Biochemist: The target is a bacterial acyl carrier protein.

Target sequence: MEIEPKIRAYIAENLLFSDDGFTYSDEASFLQEGIVDSIGVMELVNFIEREFGLAVQDHELIPDNLDSVAQIAAYVRRKKAA

Starting antibody Fv: VH: DVQLQESGPSLVKPSQTLSLTCSVTGDSKHMRVWSWIRKFPGNRLEYMGYVLGQLWTSYNPSLKSRISITRDTSKNQYYLDLNSVTTEDTATYYCANLAEDYWGQGTLVTVSA VL: DIVLTQSPATLSVTPGNSVSLSCRASQSVGKKVHWYQQKSHESPRLLIKYASQRLSGIPSRFRGRGRGTRFRLSINSVETEDFGMYFCQQGKSFDDTFGGGTKLEIK

The predicted pose of the binder on its target:
């Protein structure tokens, strides 16, 4: 499964609990749209580390890396290329 | 394991800034969300906000113009600053990580002339 | 603005009996309701996240359910250690609003 589909599926199933899947655009802001709350942001970070075999550092917890499906996917690709 | 402890004044005058410190001890390297919650007289809870990682903050909109949450990673501390307090800000203040269920003991702050 | 209404405000129960606590949201929050316990002179404790997911170490007598606007926390066979305040919290809007709480007390 490619990166974006994995992220969309995780969020739809575990943070939105949506029967219709992930219905937002990949660019939609998680915080502005209320997709992720204070409890859910920890679960999302844990998912990224577990699913993609990454260590997310404290300084990498920024909106440009993590506030949308597109941003997470780009972040994951950069970390894997390094 | 992980322990959180609030410190700061117990009495603050109206219009001043309320400043609290949360000191974190133990193995906290997996903690990512650094939150503040308060409990008013009458047992009403309010989620005030958090900082994710080092700089990414999210604040309760009712507090957004008055609140600041910051971290000092070298001291393993994070802070609450609440500007322009009134008597309605009298509460017990908790630092916490909700997702992993770590809470400080709480500190009562009274705002009074 | 999402308002959470908890009922009843106070629930008196004899240990061994079962209870159900209600949390109603003013608009749909999906499954983004979290339940907390706060005993006298203690900090709050997260019991259940996302309506039904018990945290590790929480006894199985605590069960959450609900979706949309109506949520319940059940406690089967209440034990003396269960008395205290119970709060629901919604996670759909950014402000993470809490309900007013239900006090569970000994009858």
């Amino acid at each position: 499964m490619e990166i974006e589909p994995k992220i969309r599926a995780y969020i739809a199933e575990n943070l939105l609990f949506s029967d219709d899947g992930f219905t937002y655009s990949d660019e939609a802001s998680f915080l502005q749209e209320g997709i992720v709350d204070s409890i859910g942001v920890m679960e999302l970070v844990n998912f990224i580390e577990r699913e993609f075999g990454l260590a997310v550092q404290d300084h990498e917890l920024i909106p440009d890396n993590l506030d949308s499906v597109a941003q997470i996917a780009a972040y994951v690709r950069r970390k894997k290329a390094a | 394991d992980v322990q959180l402890q609030e410190s700061g004044p117990s009495l603050v005058k109206p219009s001043q800034t309320l400043s609290l410190t949360c000191s974190v001890t133990g193995d906290s390297k997996h903690m990512r969300v650094w939150s503040w919650i308060r409990k008013f007289p009458g047992n009403r809870l309010e989620y005030m906000g958090y900082v994710l990682g080092q700089l990414w903050t999210s604040y309760n909109p009712s507090l957004k113009s008055r609140i600041s949450i910051t971290r000092d990673t070298s001291k393993n501390q994070y802070y609450l600053d609440l500007n322009s307090v009134t008597t309605e800000d009298t509460a017990t203040y908790y630092c916490a990580n909700l997702a992993e269920d770590y809470w400080g003991q709480g500190t009562l702050v009274t705002v009074s002339a | 603005d999402i308002v959470l209404t908890q009922s009843p405000a106070t629930l008196s129960v004899t240990p061994g009996n079962s209870v159900s606590l209600s949390c109603r949201a003013s608009q749909s929050v999906g499954k983004k309701v979290h339940w907390y316990q706060q005993k006298s002179h203690e900090s709050p404790r997260l019991l259940i996240k996302y309506a039904s997911q018990r945290l590790s170490g929480i006894p199985s007598r605590f069960r959450g359910r609900g979706r949309g606007t109506r949520f319940r926390l059940s406690i089967n066979s209440v034990e003396t250690e269960d008395f205290g305040m119970y709060f629901c919290q919604q996670g759909k809007s950014f402000d993470d609003t809490f309900g007013g709480g239900t006090k569970l007390e000994i009858k």

What is the site like?

Structural biologist: It spans helices and loops, mixing nonpolar residues such as Leu31, Val41 and Leu61 with the acids Asp37, Glu43 and Asp58. All structures and outcomes here come from computation, not experiment. HC and LC mark the antibody's heavy and light chains, each numbered sequentially; residues without a chain label are the target's.

Biochemist: What does HC L55T + HC L98I do?

Structural biologist: It outperforms the starting design in silico, so both edits are kept. HC Thr55 grazes Ile62, where the leucine had no stable contact. HC Ile98 keeps a faint touch on Ile39 but not Ser38, and HC Ala99 leaves Met42. These contacts don't explain the gain.

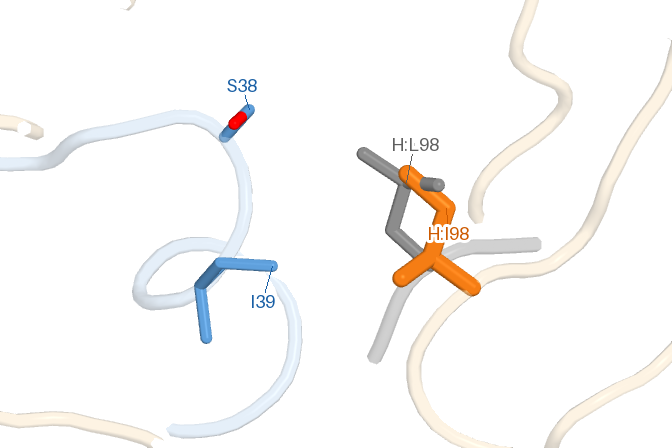
HC L98I beside target Ser38 and Ile39, with the old side chain gray, the new one orange and target residues blue. Throughout, dashed lines are the polar contacts of just the one model drawn; the text goes by what most predictions agree on, which may be fewer bonds.

Biochemist: And HC L52E + HC W56E + LC K31Y + LC F94M?

Structural biologist: Against the best design so far, it is computed to be strongly unfavorable, with no reliable pose. HC Leu52 rested on Val41 and Leu61, while HC Trp56 covered Leu31, Leu61, Ile62, Pro63, Leu66 and Asp67. Burying two carboxylates on that largely nonpolar patch is probably costly, though the LC edits may contribute.

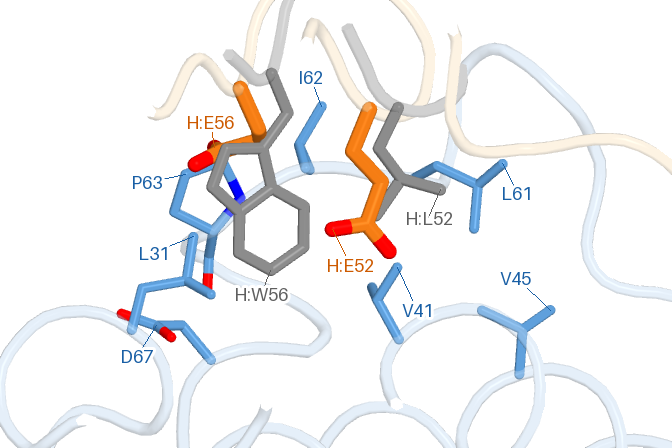
HC W56E + HC L52E, laid onto the earlier pose, near target Leu31, Val41, Leu61 and Ile62.

Biochemist: How about HC L52N + HC S58F + LC K31R + LC D96E?

Structural biologist: It performs about equally in silico and isn't adopted. HC Asn52 loosens the packing on Val41 and Leu61, HC Phe58 finds no steady partner, and LC Arg31 meets Phe17 as the lysine did. LC Glu96 engages Ser38 more fully but remains an acid beside Asp37. Gains and losses may cancel.

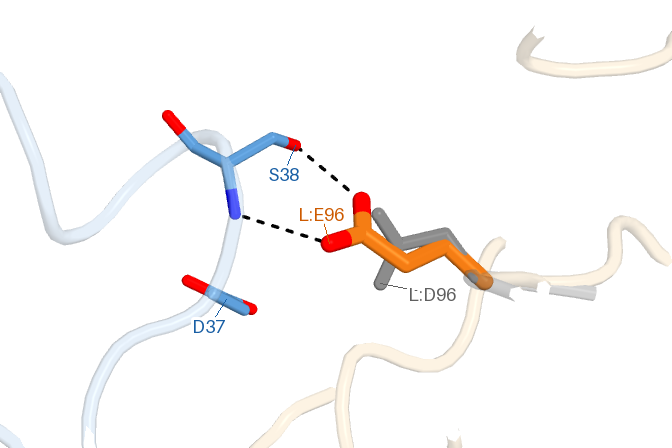
LC D96E beside target Asp37 and Ser38.

Biochemist: What comes of HC R32S + LC K49G?

Structural biologist: The pair underperforms in silico. HC Arg32 paired with Glu49, hydrogen-bonded to the Val56 backbone and lay against Met42 and Leu61; serine hardly reaches the surface. LC Gly49 gives up the lysine's salt bridge to Glu43 and its contact with Ile39. Losing positive charges opposite target acids is a plausible cause, though either edit could dominate.

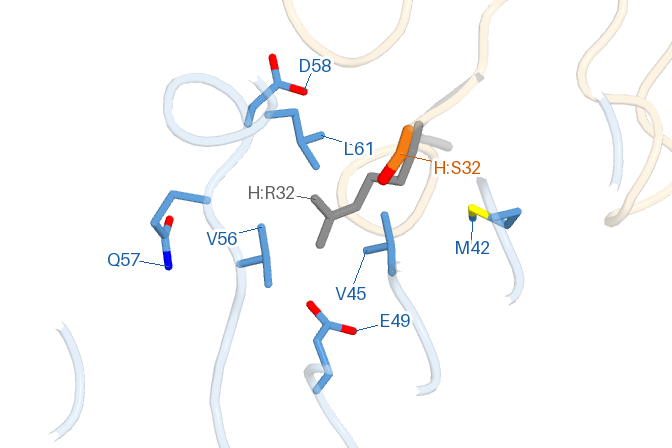
HC R32S near target Met42, Glu49, Val56 and Leu61.

Biochemist: And HC Y50D + HC L52F + LC Y50L + LC F94V?

Structural biologist: That is computed to be unfavorable. LC Tyr50 lay against Phe17 and Ile39 while hydrogen-bonding to Asp37 and the Gly40 backbone, bonds a leucine side chain cannot make. HC Asp50 loses the ring's packing on Ser38 and Val41, and LC Val94 lets go of Gln32 through Gly34. HC Phe52 reaches Leu31 and Ser38, apparently without compensating.

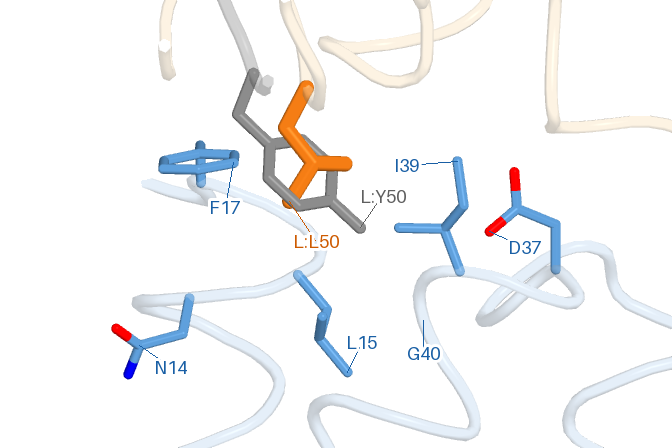
LC Y50L near target Phe17, Asp37, Ile39 and Gly40.

Biochemist: How does HC L52P + HC Q54N + LC K31S + LC D96S fare?

Structural biologist: It underperforms badly in silico. HC Pro52 keeps Leu61 but loses Val41, and the shorter HC Asn54 falls away from Asp58 and His59. LC Ser31 still meets Phe17. LC Ser96 removes an acid beside Asp37 but also a hydrogen bond to Ser38, and LC Tyr50 loses its bond to Asp37. Proline may additionally distort the loop.

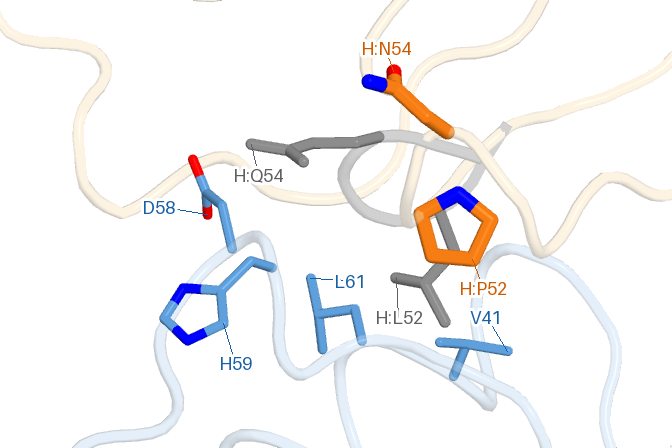
HC L52P + HC Q54N near target Val41, Asp58, His59 and Leu61.

Biochemist: What about HC V33W + HC L52H + LC H34W + LC D96Y?

Structural biologist: It is computed to be very unfavorable. LC Trp34 lies against Asp37 without the histidine's hydrogen bond, and HC His52 only skims Val41 and Leu61. HC Trp33 retains Met42 and LC Tyr96 engages Ser38, but HC Arg32 and HC Tyr47 lose those respective partners. The larger rings may be crowding out their neighbors.

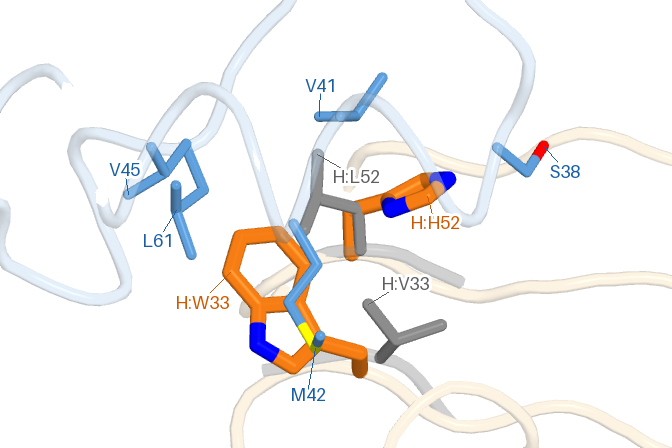
HC V33W + HC L52H near target Ser38, Val41, Met42 and Leu61.

Biochemist: And HC V33T + LC Y50R?

Structural biologist: In silico, this variant underperforms. HC Thr33 preserves the contact with Met42. LC Arg50 keeps Phe17 and gains a salt bridge to Glu43, but surrenders Ile39 and the hydrogen bonds to Asp37 and Gly40. A new charge pair seems a poor trade for the tyrosine's fit.

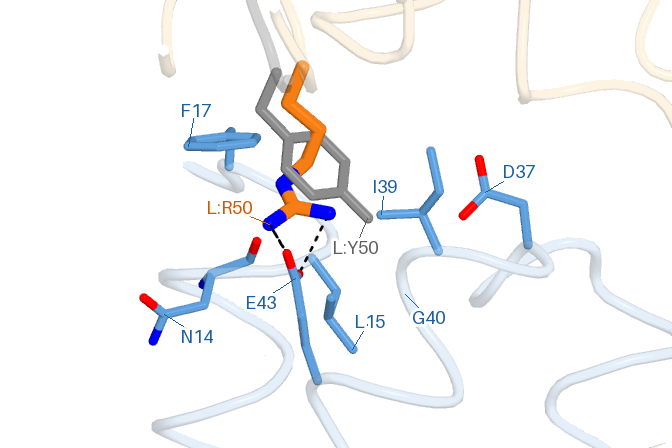
LC Y50R near target Phe17, Asp37, Gly40 and Glu43.

Biochemist: What happens with HC M31G + HC W56F + LC G91A + LC F94N?

Structural biologist: It outperforms the best design so far in silico, and all four edits carry forward. HC Phe56 covers much the same patch as tryptophan, exchanging Leu61 for Val41, so a smaller aromatic ring appears sufficient. LC Ala91 adds a methyl group and settles against Asp37. LC Asn94 trades packing on Gln32 through Gly34 for a hydrogen bond to the Leu31 backbone. HC Gly31, like the methionine, has no steady contact. No single edit can be credited.

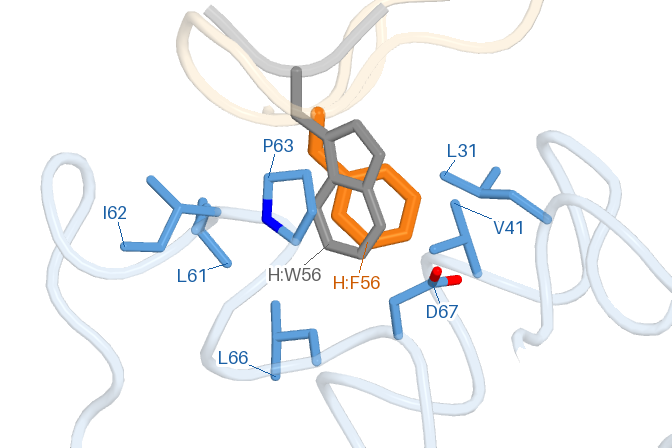
HC W56F among target Leu31, Val41, Leu61, Ile62, Pro63 and Leu66.

Biochemist: How about HC Y50T + HC T55V?

Structural biologist: Those edits are computed to be unfavorable. HC Tyr50 spanned Asp37, Ser38 and Val41, whereas threonine reaches only Ser38. HC Val55 stays marginal, like the threonine it replaces, so the missing ring is the likelier cause.

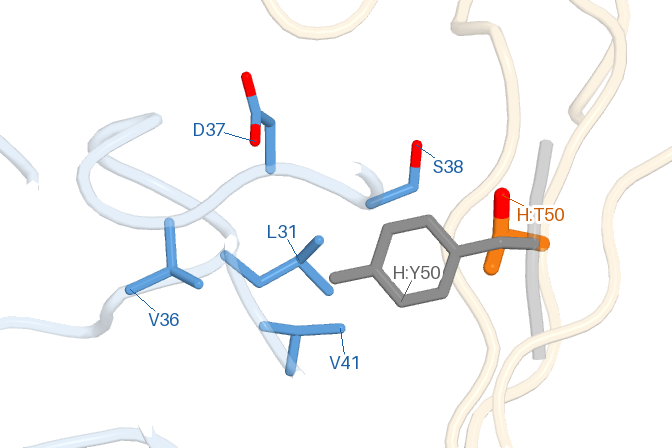
HC Y50T near target Asp37, Ser38 and Val41.

Biochemist: And HC L52F + HC S58M?

Structural biologist: The variant underperforms in silico. HC Phe52 adds Val41 and Met42 to the leucine's contacts, and HC Met58 rests on Leu31, which serine only brushed. However, HC Val33 and HC Phe56 lose Val41, and HC Tyr50 loses Asp37. The added bulk may win its contacts at the neighbors' expense.

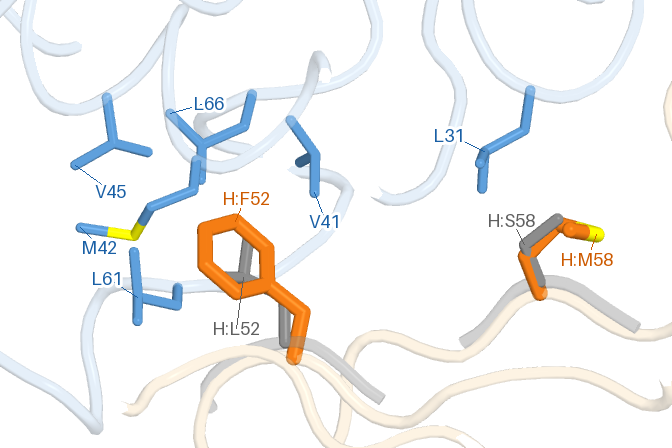
HC L52F + HC S58M near target Leu31, Val41, Met42 and Leu61.

Biochemist: What does HC S35L + HC Y50G + HC T55I + HC F56S do?

Structural biologist: It underperforms by a wide margin in silico. HC Gly50 loses the tyrosine's contacts, and HC Ser56 retains only a faint touch on Leu31. HC Ile55 takes over much of the nonpolar patch and HC Leu35 meets Ser38, but HC Arg71 loses its salt bridge to Asp58. The rearranged packing apparently cannot replace two aromatic rings.

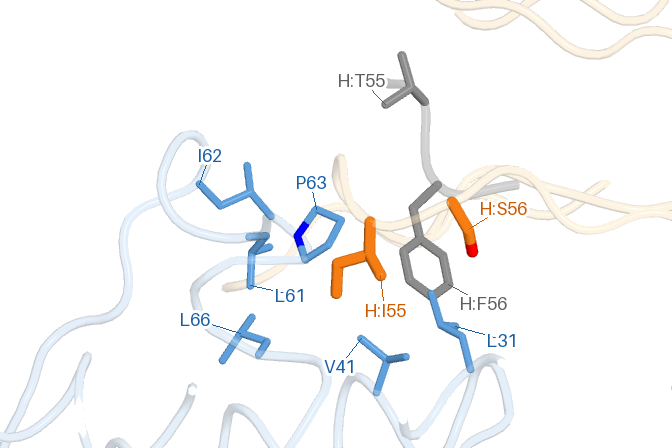
HC T55I + HC F56S, with the old binder laid onto the new pose, near target Leu31, Leu61, Ile62 and Leu66.

Biochemist: And HC F56I + HC T57I + LC K31L + LC H34N?

Structural biologist: This set is computed to be unfavorable. HC Ile56 stays on the patch, gaining Leu61 but losing Val41 and Asp67. LC Asn34 lacks the histidine's hydrogen bond to Asp37 and scarcely reaches Ile39. Those changes probably matter most, since HC Ile57 and LC Leu31 keep their predecessors' contacts.

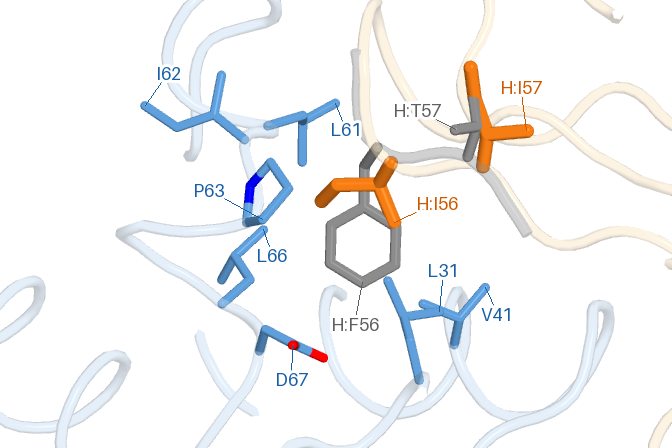
HC F56I + HC T57I near target Leu31, Val41, Leu61 and Asp67.

Biochemist: How does HC K29I + HC Q54P + HC S58L + LC K32R fare?

Structural biologist: It is computed to be favorable and becomes the best design so far. LC Arg32 keeps the lysine's hydrogen bonds to the Gly34 and Ile35 backbone, adds one to the Leu15 backbone and leans on Ile35; its branched guanidinium group suits a cluster of carbonyls. HC Leu58 settles onto Leu31. HC Pro54 exchanges a hydrogen bond to Asp58 for packing against His59 and Ile62, while HC His30 and the HC Gly31 backbone take up Asp58. HC Ile29 has no steady contact. Together, the gains seem to outweigh HC Arg32 losing Glu49 and Val56.

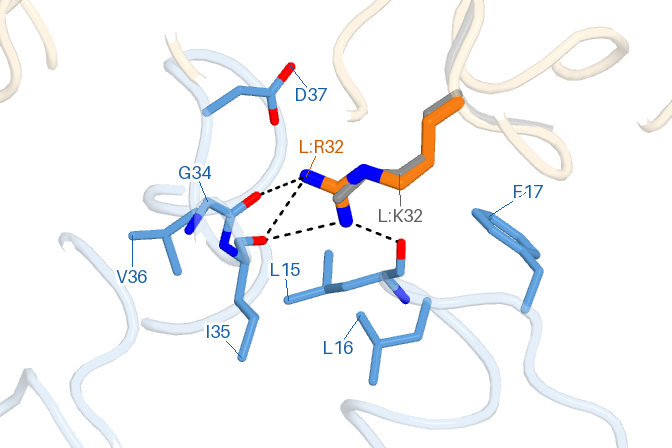
LC K32R near target Leu15, Gly34 and Ile35.

Biochemist: What about HC S35P + HC L52Y + HC F56E + LC K49D?

Structural biologist: In silico it underperforms severely, and no trustworthy pose emerges. Judging from the old contacts, HC Glu56 would put a charge on the nonpolar patch, and LC Asp49 would face Glu43 with repulsion in place of a salt bridge. The proline and the bulkier tyrosine could add strain.

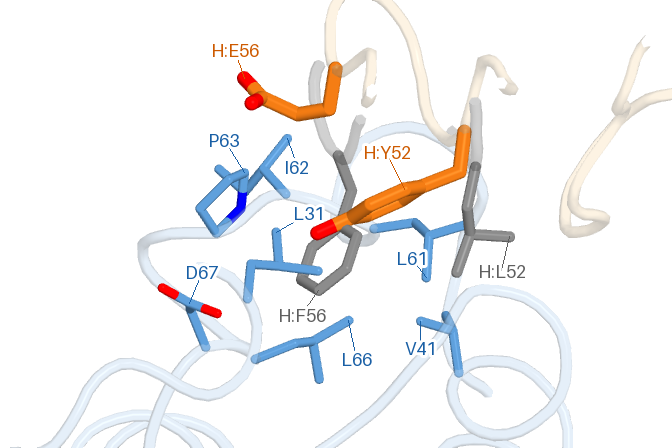
HC F56E + HC L52Y near target Leu31, Val41, Leu61 and Leu66.

Biochemist: And HC G31N + HC Y50G + HC G53S + LC Y50S?

Structural biologist: That combination is computed to be strongly unfavorable. HC Asn31 adds hydrogen bonds to the Val56 and Asp58 backbone, and HC Ser53 adds one to that of Leu61. But HC Gly50 loses all steady contact, and LC Ser50 keeps only Phe17. Removing both tyrosines around Asp37 probably overwhelms the gains.

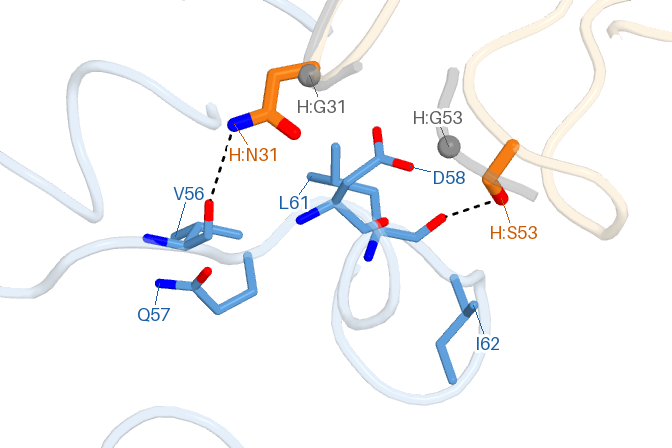
HC G31N + HC G53S near target Val56, Asp58 and Leu61.

Biochemist: Which design is best overall?

Structural biologist: The one carrying HC K29I + M31G + Q54P + L55T + W56F + S58L + L98I and LC K32R + G91A + F94N. It far outperforms the start in silico, with a confidently predicted interface.

Final sequence: VH: DVQLQESGPSLVKPSQTLSLTCSVTGDSIHGRVWSWIRKFPGNRLEYMGYVLGPTFTLYNPSLKSRISITRDTSKNQYYLDLNSVTTEDTATYYCANIAEDYWGQGTLVTVSA VL: DIVLTQSPATLSVTPGNSVSLSCRASQSVGKRVHWYQQKSHESPRLLIKYASQRLSGIPSRFRGRGRGTRFRLSINSVETEDFGMYFCQQAKSNDDTFGGGTKLEIK

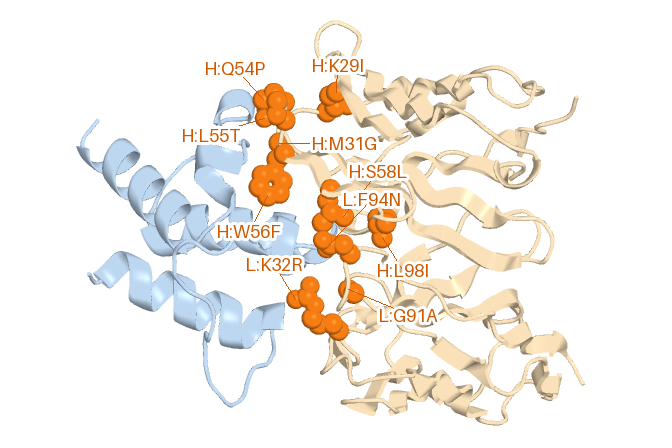
The final complex, with the target pale blue, the binder pale orange and side chains that differ from the start as orange spheres.

Biochemist: So what does this target want from a binder?

Structural biologist: The predictions favor an aromatic ring, here HC Phe56, on the patch around Leu31, Val41, Ile62 and Leu66, flanked by moderate nonpolar side chains such as HC Leu52, HC Pro54 and HC Leu58. Around Asp37, they favor rings that both pack and hydrogen-bond: HC Tyr50, LC Tyr50 and LC His34. Basic residues complete the modelled interface, with LC Arg32 at backbone carbonyls, LC Lys49 at Glu43 and HC Arg71 at Asp58.

They disfavor acids on the nonpolar patch or opposite Glu43, replacing either tyrosine, and rings at HC position 52, although asparagine there is tolerated in one combination. Because the edits come in groups, these preferences are inferences, but new contacts repeatedly fail to pay when established ones are lost to make them.